The target is the cell-cycle regulation histidine triad protein.

Target sequence: MQNNQCPFCTIKDYLFENKHAYAIYDRYPVTEGHILIIPKRHVADYFEATSTEQAALFELVHTARAFLNDTYSPDGFNIGMNCGEAAGQTIFHAHIHVIPRYNGDMENPRGGVRGVIPAKQSY

Starting nanobody, numbered sequentially rather than by an antibody scheme: QLQLVESGGGLVQAGGSLRLSCTASGSSKPMGWFRQGPGKEREFVAVILWKSGGTYYVDSVKGRFTISRDNAKNTLYLQMNSLKSEDTAVYYCAAGPLGSSSSDTYWGKGTRVTVSS

Here is the predicted structure of the unmutated complex.
Amino acid sequence: MQNNQCPFCTIKDYLFENKHAYAIYDRYPVTEGHILIIPKRHVADYFEATSTEQAALFELVHTARAFLNDTYSPDGFNIGMNCGEAAGQTIFHAHIHVIPRYNGDMENPRGGVRGVIPAKQSY
Amino acid sequence: QLQLVESGGGLVQAGGSLRLSCTASGSSKPMGWFRQGPGKEREFVAVILWKSGGTYYVDSVKGRFTISRDNAKNTLYLQMNSLKSEDTAVYYCAAGPLGSSSSDTYWGKGTRVTVSS
């Protein structure tokens, strides 16, 4: 059942899709080519998705990597998801971020996803 | 500047076939087909990657449509078999990032496909 108040339940303009998931560009990209991978069913976070849905999501992560390599030739990727308000989730429909990274796109990239707490990124 | 010219649209009976072509002036980008049916938003149909040649399709056309590219002719194809009335749409060739809001995506003018029952 779609939730018509949810911005991810009404999207139809996909970059690509499979049976249980779809991909779009993030409307607020961190880098050029930032893609979201989203389950078609309204589920609050990744851990509420079925094993089949989780597999479909990660199949599209692989597709997104191949597509982004072909389109933008990034030098790396950060892949992650925010599960829960404490982790900064604001839309309670699961989504995986695929963020292409380019040499020079920030001064000190060491630490990667550790930067979710900025004071702890460096080590 | 990449220029895209589609051809091959027309009227066809349900169950029939059509082959769409899109001639590009040069291509080192992902290319794909999108379509916009009556009263609908434009939707993804198929994409072919430039480097790997990998192909991806919307579920509703899998097994019926085949995207391919002839690099010597700079031409993208969409072979459409077992056509259904739901396939009625204007079909657009696209190249680049393929996002609907991306200014870096090149779009053709479209070719109309009408499937009659």
């Amino acid at each position: 059942m779609q939730n018509n108040q949810c911005p991810f339940c009404t999207i139809k303009d996909y970059l690509f899709e499979n049976k249980h998931a779809y991909a779009i560009y993030d409307r607020y990209p961190v880098t050029e080519g930032h893609i979201l991978i989203i389950p078609k069913r309204h589920v609050a976070d990744y851990f509420e998705a079925t094993s089949t849905e989780q597999a479909a999501l990660f199949e599209l992560v692989h597709t997104a990597r191949a597509f982004l390599n072909d389109t933008y030739s990034p030098d790396g990727f950060n892949i992650g998801m925010n599960c829960g308000e404490a982790a900064g989730q604001t839309i309670f429909h699961a989504h995986i971020h695929v963020i292409p990274r380019y040499n020079g796109d920030m001064e000190n990239p060491r630490g990667g996803v550790r930067g979710v707490i900025p004071a702890k990124q460096s080590y | 500047q990449l220029q895209l010219v589609e051809s091959g649209g027309g009227l066809v009976q349900a169950g029939g076939s059509l082959r769409l072509s899109c001639t590009a002036s040069g291509s080192s980008k992902p290319m794909g087909w999108f379509r916009q049916g009556p009263g609908k938003e434009r939707e993804f149909v198929a994409v072919i990657l430039w480097k790997s040649g990998g192909t991806y399709y919307v579920d509703s056309v899998k097994g019926r449509f085949t995207i391919s590219r002839d690099n010597a002719k700079n031409t993208l194809y969409l072979q459409m078999n077992s056509l259904k009335s739901e396939d009625t749409a204007v079909y657009y060739c696209a190249a680049g990032p393929l996002g609907s809001s991306s200014s870096d995506t090149y779009w053709g003018k479209g070719t109309r496909v009408t499937v009659s029952s």

All structures and outcomes here are computed, with each mutation judged by an interface score rather than an experiment.

## Design 1: Leu49Lys

Leu49Lys is far inferior to the starting nanobody by the score. The binder's Leu49 lies against Ala66, Phe67 and Asp70 on a target helix, whereas the lysine variant cannot be placed reliably. Lysine could in principle pair with the aspartate, but its charge probably suits the nonpolar neighbours poorly.

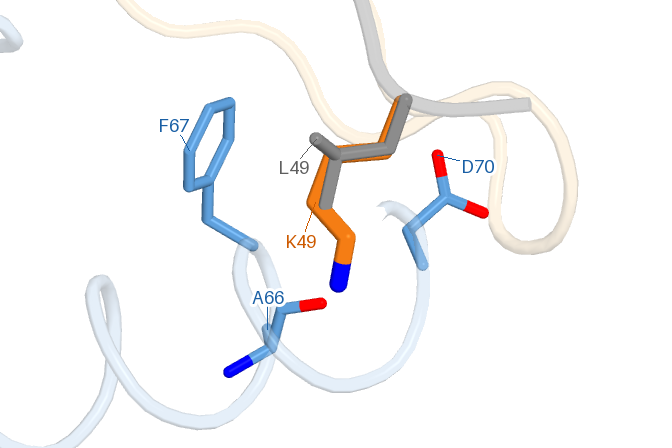
Leu49Lys is overlaid on the earlier pose, with the old side chain gray, the new one orange and target Ala66, Phe67 and Asp70 blue. These views use one predicted model apiece and draw its polar contacts as dashes; the text follows the consensus of the predictions, so the two can differ.

## Design 2: Val47Met

Val47Met brings a large predicted gain. Valine makes no consistent contact here, while methionine reaches the target's Phe16 and Phe67. Its longer, flexible, nonpolar side chain plausibly fills space beside these aromatic rings. This design becomes the baseline, and Met47 is carried forward.

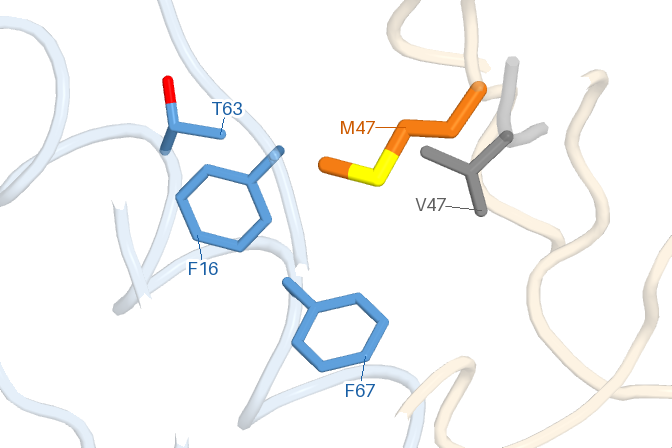
Val47Met is shown with target Phe16, Thr63 and Phe67.

## Design 3: Gly99Val

Adding Gly99Val to the baseline causes a large predicted loss. Glycine only grazes the target's Leu15 and Tyr25, and with valine the binding arrangement becomes uncertain. A light contact need not mean spare room: the loop may need glycine's small size or backbone freedom.

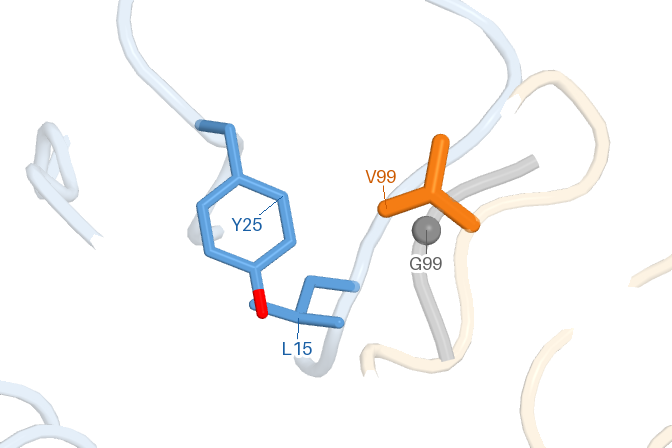
Gly99Val appears beside target Leu15 and Tyr25.

## Design 4: Tyr56Asp

By the score, Tyr56Asp is much inferior to the baseline. The tyrosine rests on the target's Thr63, but the aspartate variant has no dependable pose. A short, charged group probably cannot replace the ring's broad contact surface.

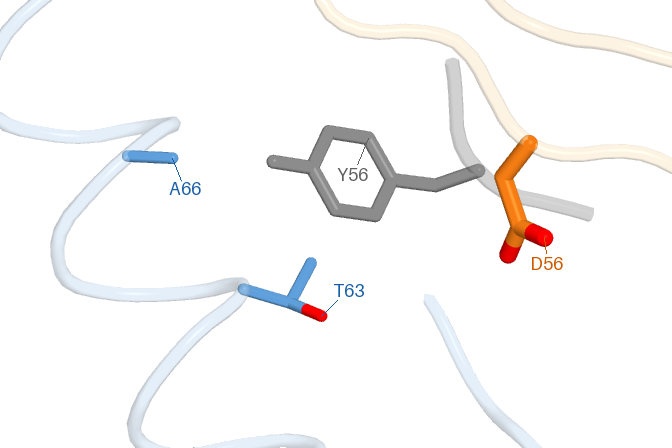
Tyr56Asp is drawn with target Thr63 and Ala66.

## Design 5: Pro30Ile

A large predicted loss follows from Pro30Ile. Proline nestles against the target's Phe67, Asp70 and Thr71, and no convincing complex emerges with isoleucine. Both residues are nonpolar, which suggests that proline's shape or its restraint on the backbone matters.

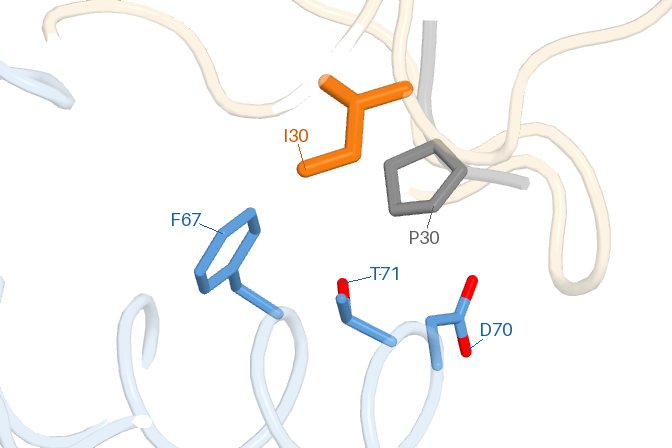
Pro30Ile is shown beside target Phe67, Asp70 and Thr71.

## Design 6: Gly96Gln

Gly96Gln is inferior to the baseline by the score. Glycine brushes the target's Phe67 and Thr71, whereas glutamine meets its Leu15 in a shifted pose. Binder Glu41 gains a salt bridge to target Lys12, and binder Phe44 and Ser52 gain backbone hydrogen bonds to target Glu17 and Asp70, respectively. Binder Glu43 also escapes the like charge of Glu17.

However, binder Lys51 loses its hydrogen bond to target Ser73, and binder Val58 leaves Glu17. The attractive new contacts apparently do not repay the disturbance to the original fit.

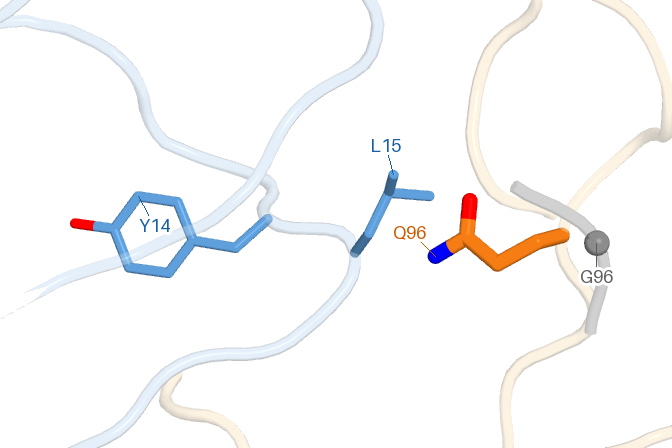
Gly96Gln appears with target Tyr14 and Leu15, with the old binder overlaid on the new pose.

## Design 7: Pro97His

Pro97His produces a large predicted loss. Proline touches the target's Tyr25 and Thr71 and makes a backbone hydrogen bond to Tyr25. Histidine instead hydrogen-bonds to target Tyr25 and Tyr72 and leans on the latter.

Binder Ser52 gains a backbone hydrogen bond to target Asp70, but binder Leu98 leaves target Phe67 and binder Ser100 loses its hydrogen bond to target Asp13. Proline may therefore hold its loop neighbours in position.

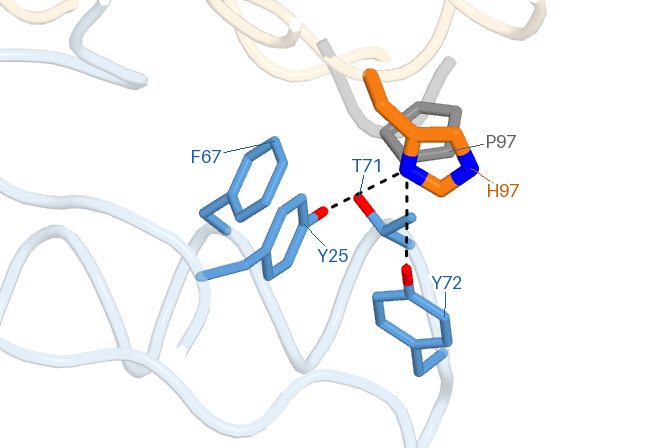
Pro97His is drawn among target Tyr25, Phe67, Thr71 and Tyr72.

## Design 8: Pro30Ala

With Pro30Ala, the design is far inferior by the score. Proline's contacts with target Phe67, Asp70 and Thr71 give way to an unreliable placement. Since a smaller residue also fares badly, excess bulk cannot be the whole explanation for this position's sensitivity.

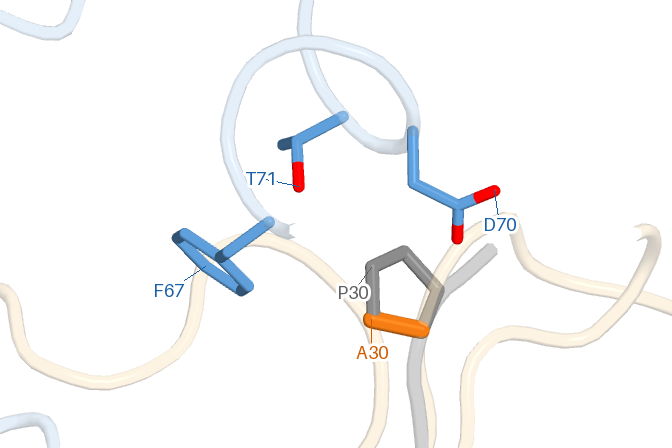
Pro30Ala is overlaid on the earlier pose beside target Phe67, Asp70 and Thr71.

## Design 9: Pro30Leu

Pro30Leu gives a predicted loss against the baseline. The binder shifts, and leucine keeps contact with target Phe67 but trades Asp70 and Thr71 for Leu15. Binder Lys29 and Met47 now meet target Thr71 and Thr63, respectively, and binder Ser52 gains a backbone hydrogen bond to target Asp70.

Meanwhile, binder Glu41 and Phe44 lose their respective contacts with target Lys12 and Phe16, and binder Glu43 moves away from target Glu17. Leucine seems to be accommodated only by giving up part of the fit that proline supports.

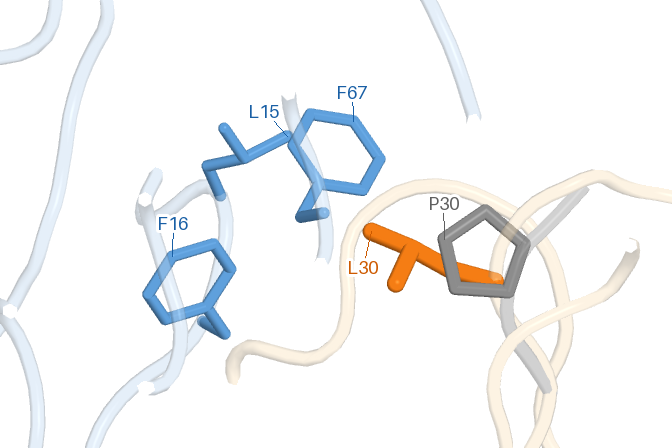
Pro30Leu appears with target Leu15, Phe16 and Phe67, with the old binder overlaid on the new pose.

## Design 10: Leu98Val

Leu98Val is greatly inferior by the score. Leucine presses against the target's Phe67, while the valine variant finds no well-defined pose. Valine is shorter and branches closer to the backbone, so it may fail to reach the ring.

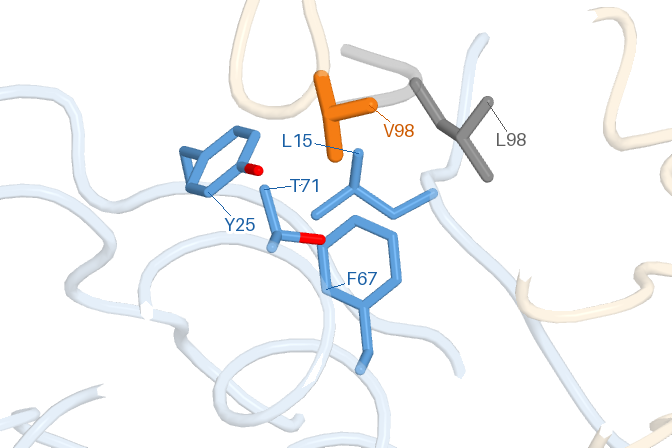
Leu98Val is shown with target Leu15, Tyr25, Phe67 and Thr71.

## Design 11: Leu49Arg

The predicted loss from Leu49Arg is large. Leucine's fit against target Ala66, Phe67 and Asp70 is replaced by an uncertain complex. As with lysine, the nearby aspartate seems insufficient to compensate for a long, charged side chain on this partly nonpolar patch.

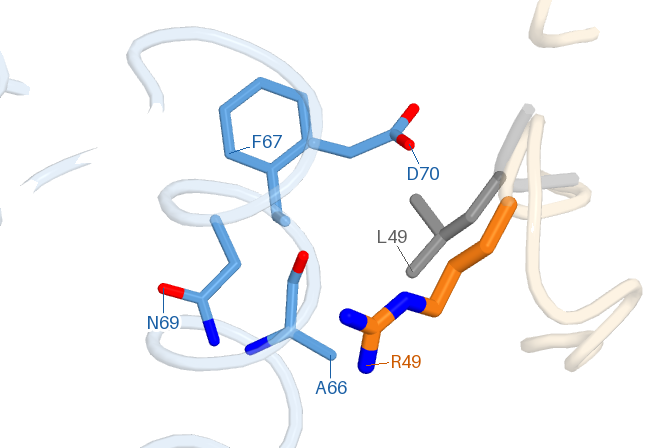
Leu49Arg is overlaid on the earlier pose near target Ala66, Phe67, Asn69 and Asp70.

## Design 12: Leu49Phe

Leu49Phe proves far inferior to the baseline by the score. Phenylalanine keeps the position nonpolar, yet no trustworthy pose replaces leucine's contacts with target Ala66, Phe67 and Asp70. The rigid ring may be too bulky.

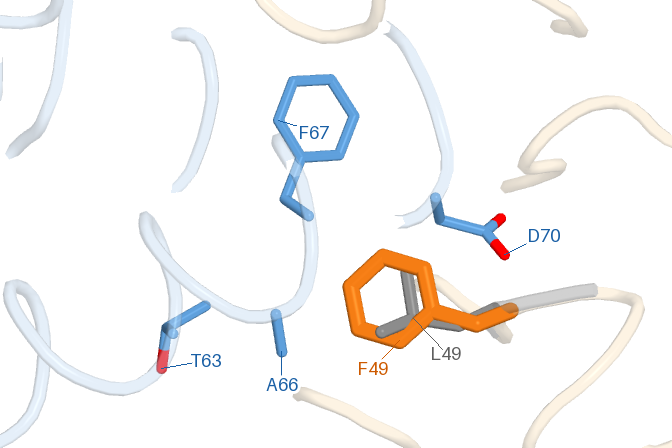
Leu49Phe is superimposed on the earlier pose with target Thr63, Ala66, Phe67 and Asp70.

## Design 13: Leu49Val

Leu49Val also incurs a large predicted loss. The binder's placement is again doubtful, perhaps because valine cannot span target Ala66, Phe67 and Asp70 as leucine does. Together, the charged, larger and smaller replacements suggest that both nonpolar character and shape count here.

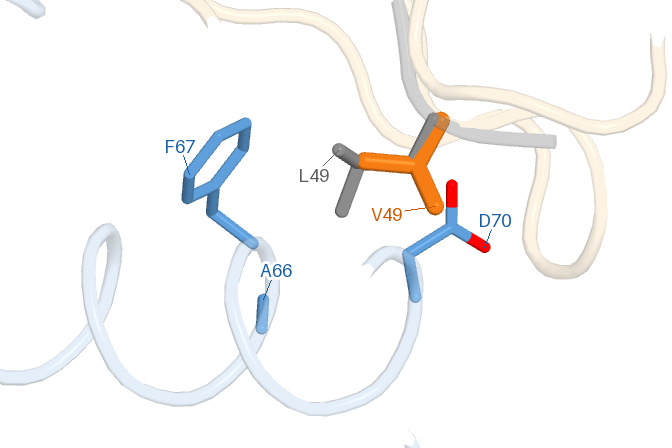
Leu49Val is overlaid on the earlier pose beside target Ala66, Phe67 and Asp70.

## Design 14: Lys51Tyr

By the score, Lys51Tyr is far inferior. Lysine hydrogen-bonds to the target's Ser73 and Asn69 backbone, and lies along Asp70, to which it makes a backbone hydrogen bond. The tyrosine variant cannot be positioned with confidence, possibly because a stiff ring cannot mimic a flexible chain ending in an amine.

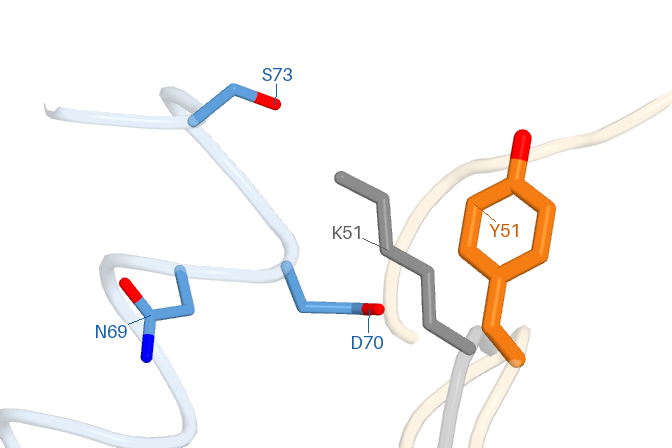
Lys51Tyr is superimposed on the earlier pose near target Asn69, Asp70 and Ser73.

## Design 15: Pro97Gly

Pro97Gly leads to a large predicted loss. Where proline engages the target's Tyr25 and Thr71, glycine keeps no stable contact. Removing the ring takes away contact surface and probably loosens the loop, consistent with the structural role suggested by Pro97His.

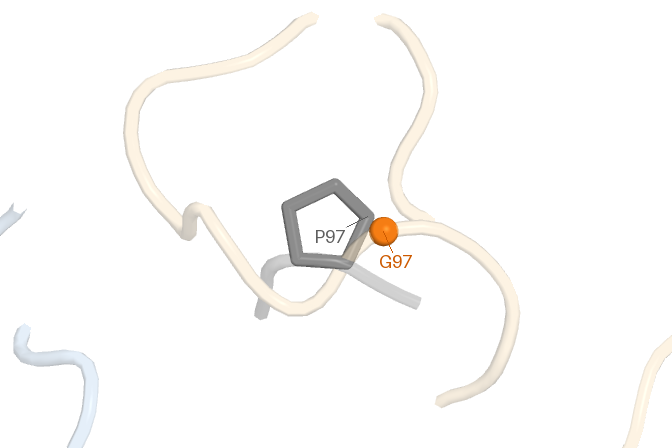
Pro97Gly is shown with the old binder overlaid on the new pose and no target residue near enough to draw.

## Design 16: Gly99Glu

Gly99Glu is inferior by the score. Glutamate settles against target Tyr25, whereas glycine only skims Leu15 and Tyr25. That firmer contact does not explain the loss, though the valine result also points to a preference for glycine.

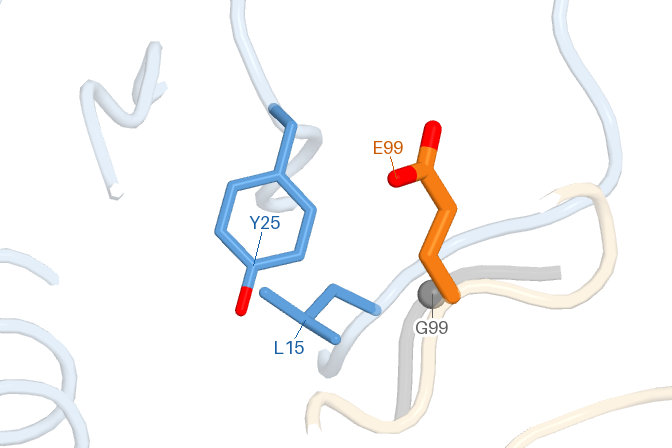
Gly99Glu appears beside target Leu15 and Tyr25.

## Design 17: Lys51Ala

For Lys51Ala, the predicted loss is large. Lysine's network with target Asn69, Asp70 and Ser73 gives way to an ill-defined complex. Alanine, like tyrosine, can still form backbone hydrogen bonds, so the lysine side chain itself appears important.

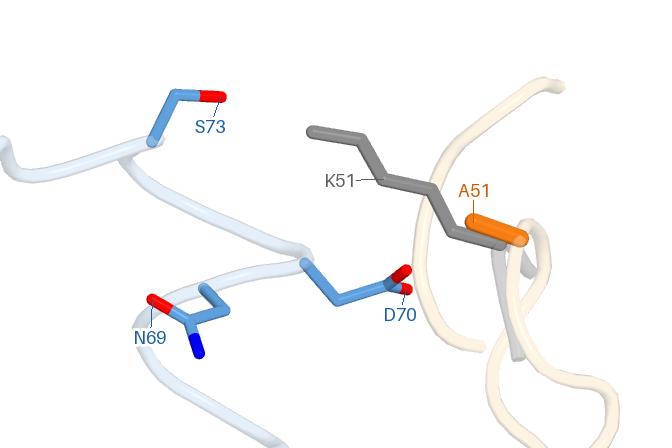
Lys51Ala is drawn with target Asn69, Asp70 and Ser73.

## Design 18: Trp50Tyr

Trp50Tyr is superior to the baseline by the score and is kept. Both aromatic residues make the same backbone hydrogen bond to target Asp70, so the contacts leave this predicted gain unexplained.

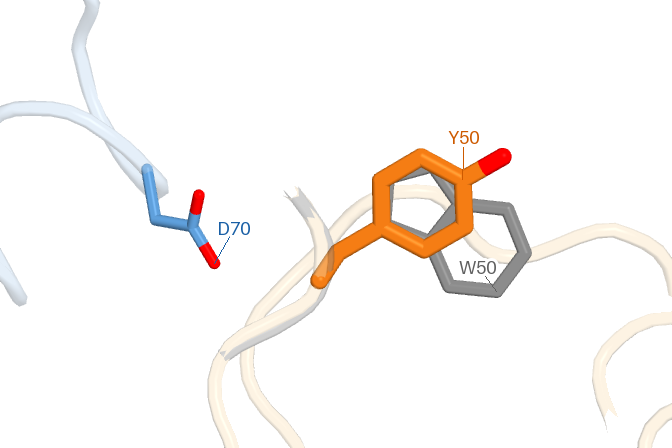
Trp50Tyr is shown beside target Asp70.

## The resulting nanobody

The best design overall is Val47Met/Trp50Tyr, a large predicted gain over the start, with a confidently modelled interface.

Final sequence: QLQLVESGGGLVQAGGSLRLSCTASGSSKPMGWFRQGPGKEREFVAMILYKSGGTYYVDSVKGRFTISRDNAKNTLYLQMNSLKSEDTAVYYCAAGPLGSSSSDTYWGKGTRVTVSS

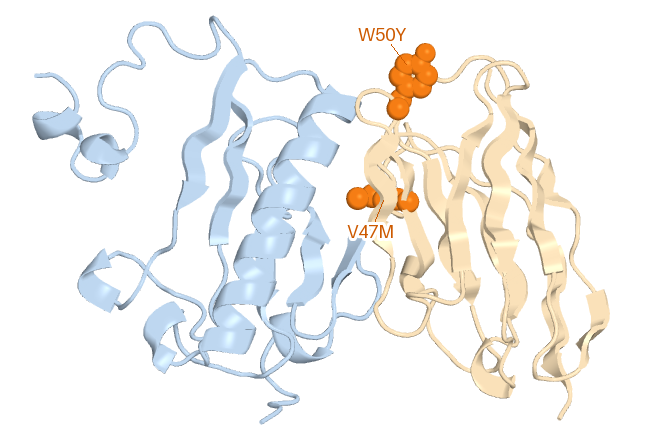
The whole complex shows the target in pale blue and the binder in pale orange, with the Val47Met/Trp50Tyr side chains as orange spheres.

The predictions favor closely fitted nonpolar side chains around the target's Phe67, supplied by binder Pro30, Met47, Leu49 and Leu98. Met47 also joins binder Phe44 against target Phe16, while the binder's aromatic Tyr56 covers target Thr63.

For polar contacts, they favor binder Lys51 reaching target Asp70 and Ser73, with tyrosine preferred to tryptophan at binder position 50. Near target Tyr25, they favor a binder loop that keeps rigid Pro97 and small Gly99.

They argue against charge or a different size at binder position 49, shorter side chains at 51, 56 or 98, replacing Pro30 or Pro97, and enlarging Gly96 or Gly99. In these models, extending a nonpolar side chain toward the target's aromatic rings pays off, while gaining hydrogen bonds at the expense of existing contacts does not.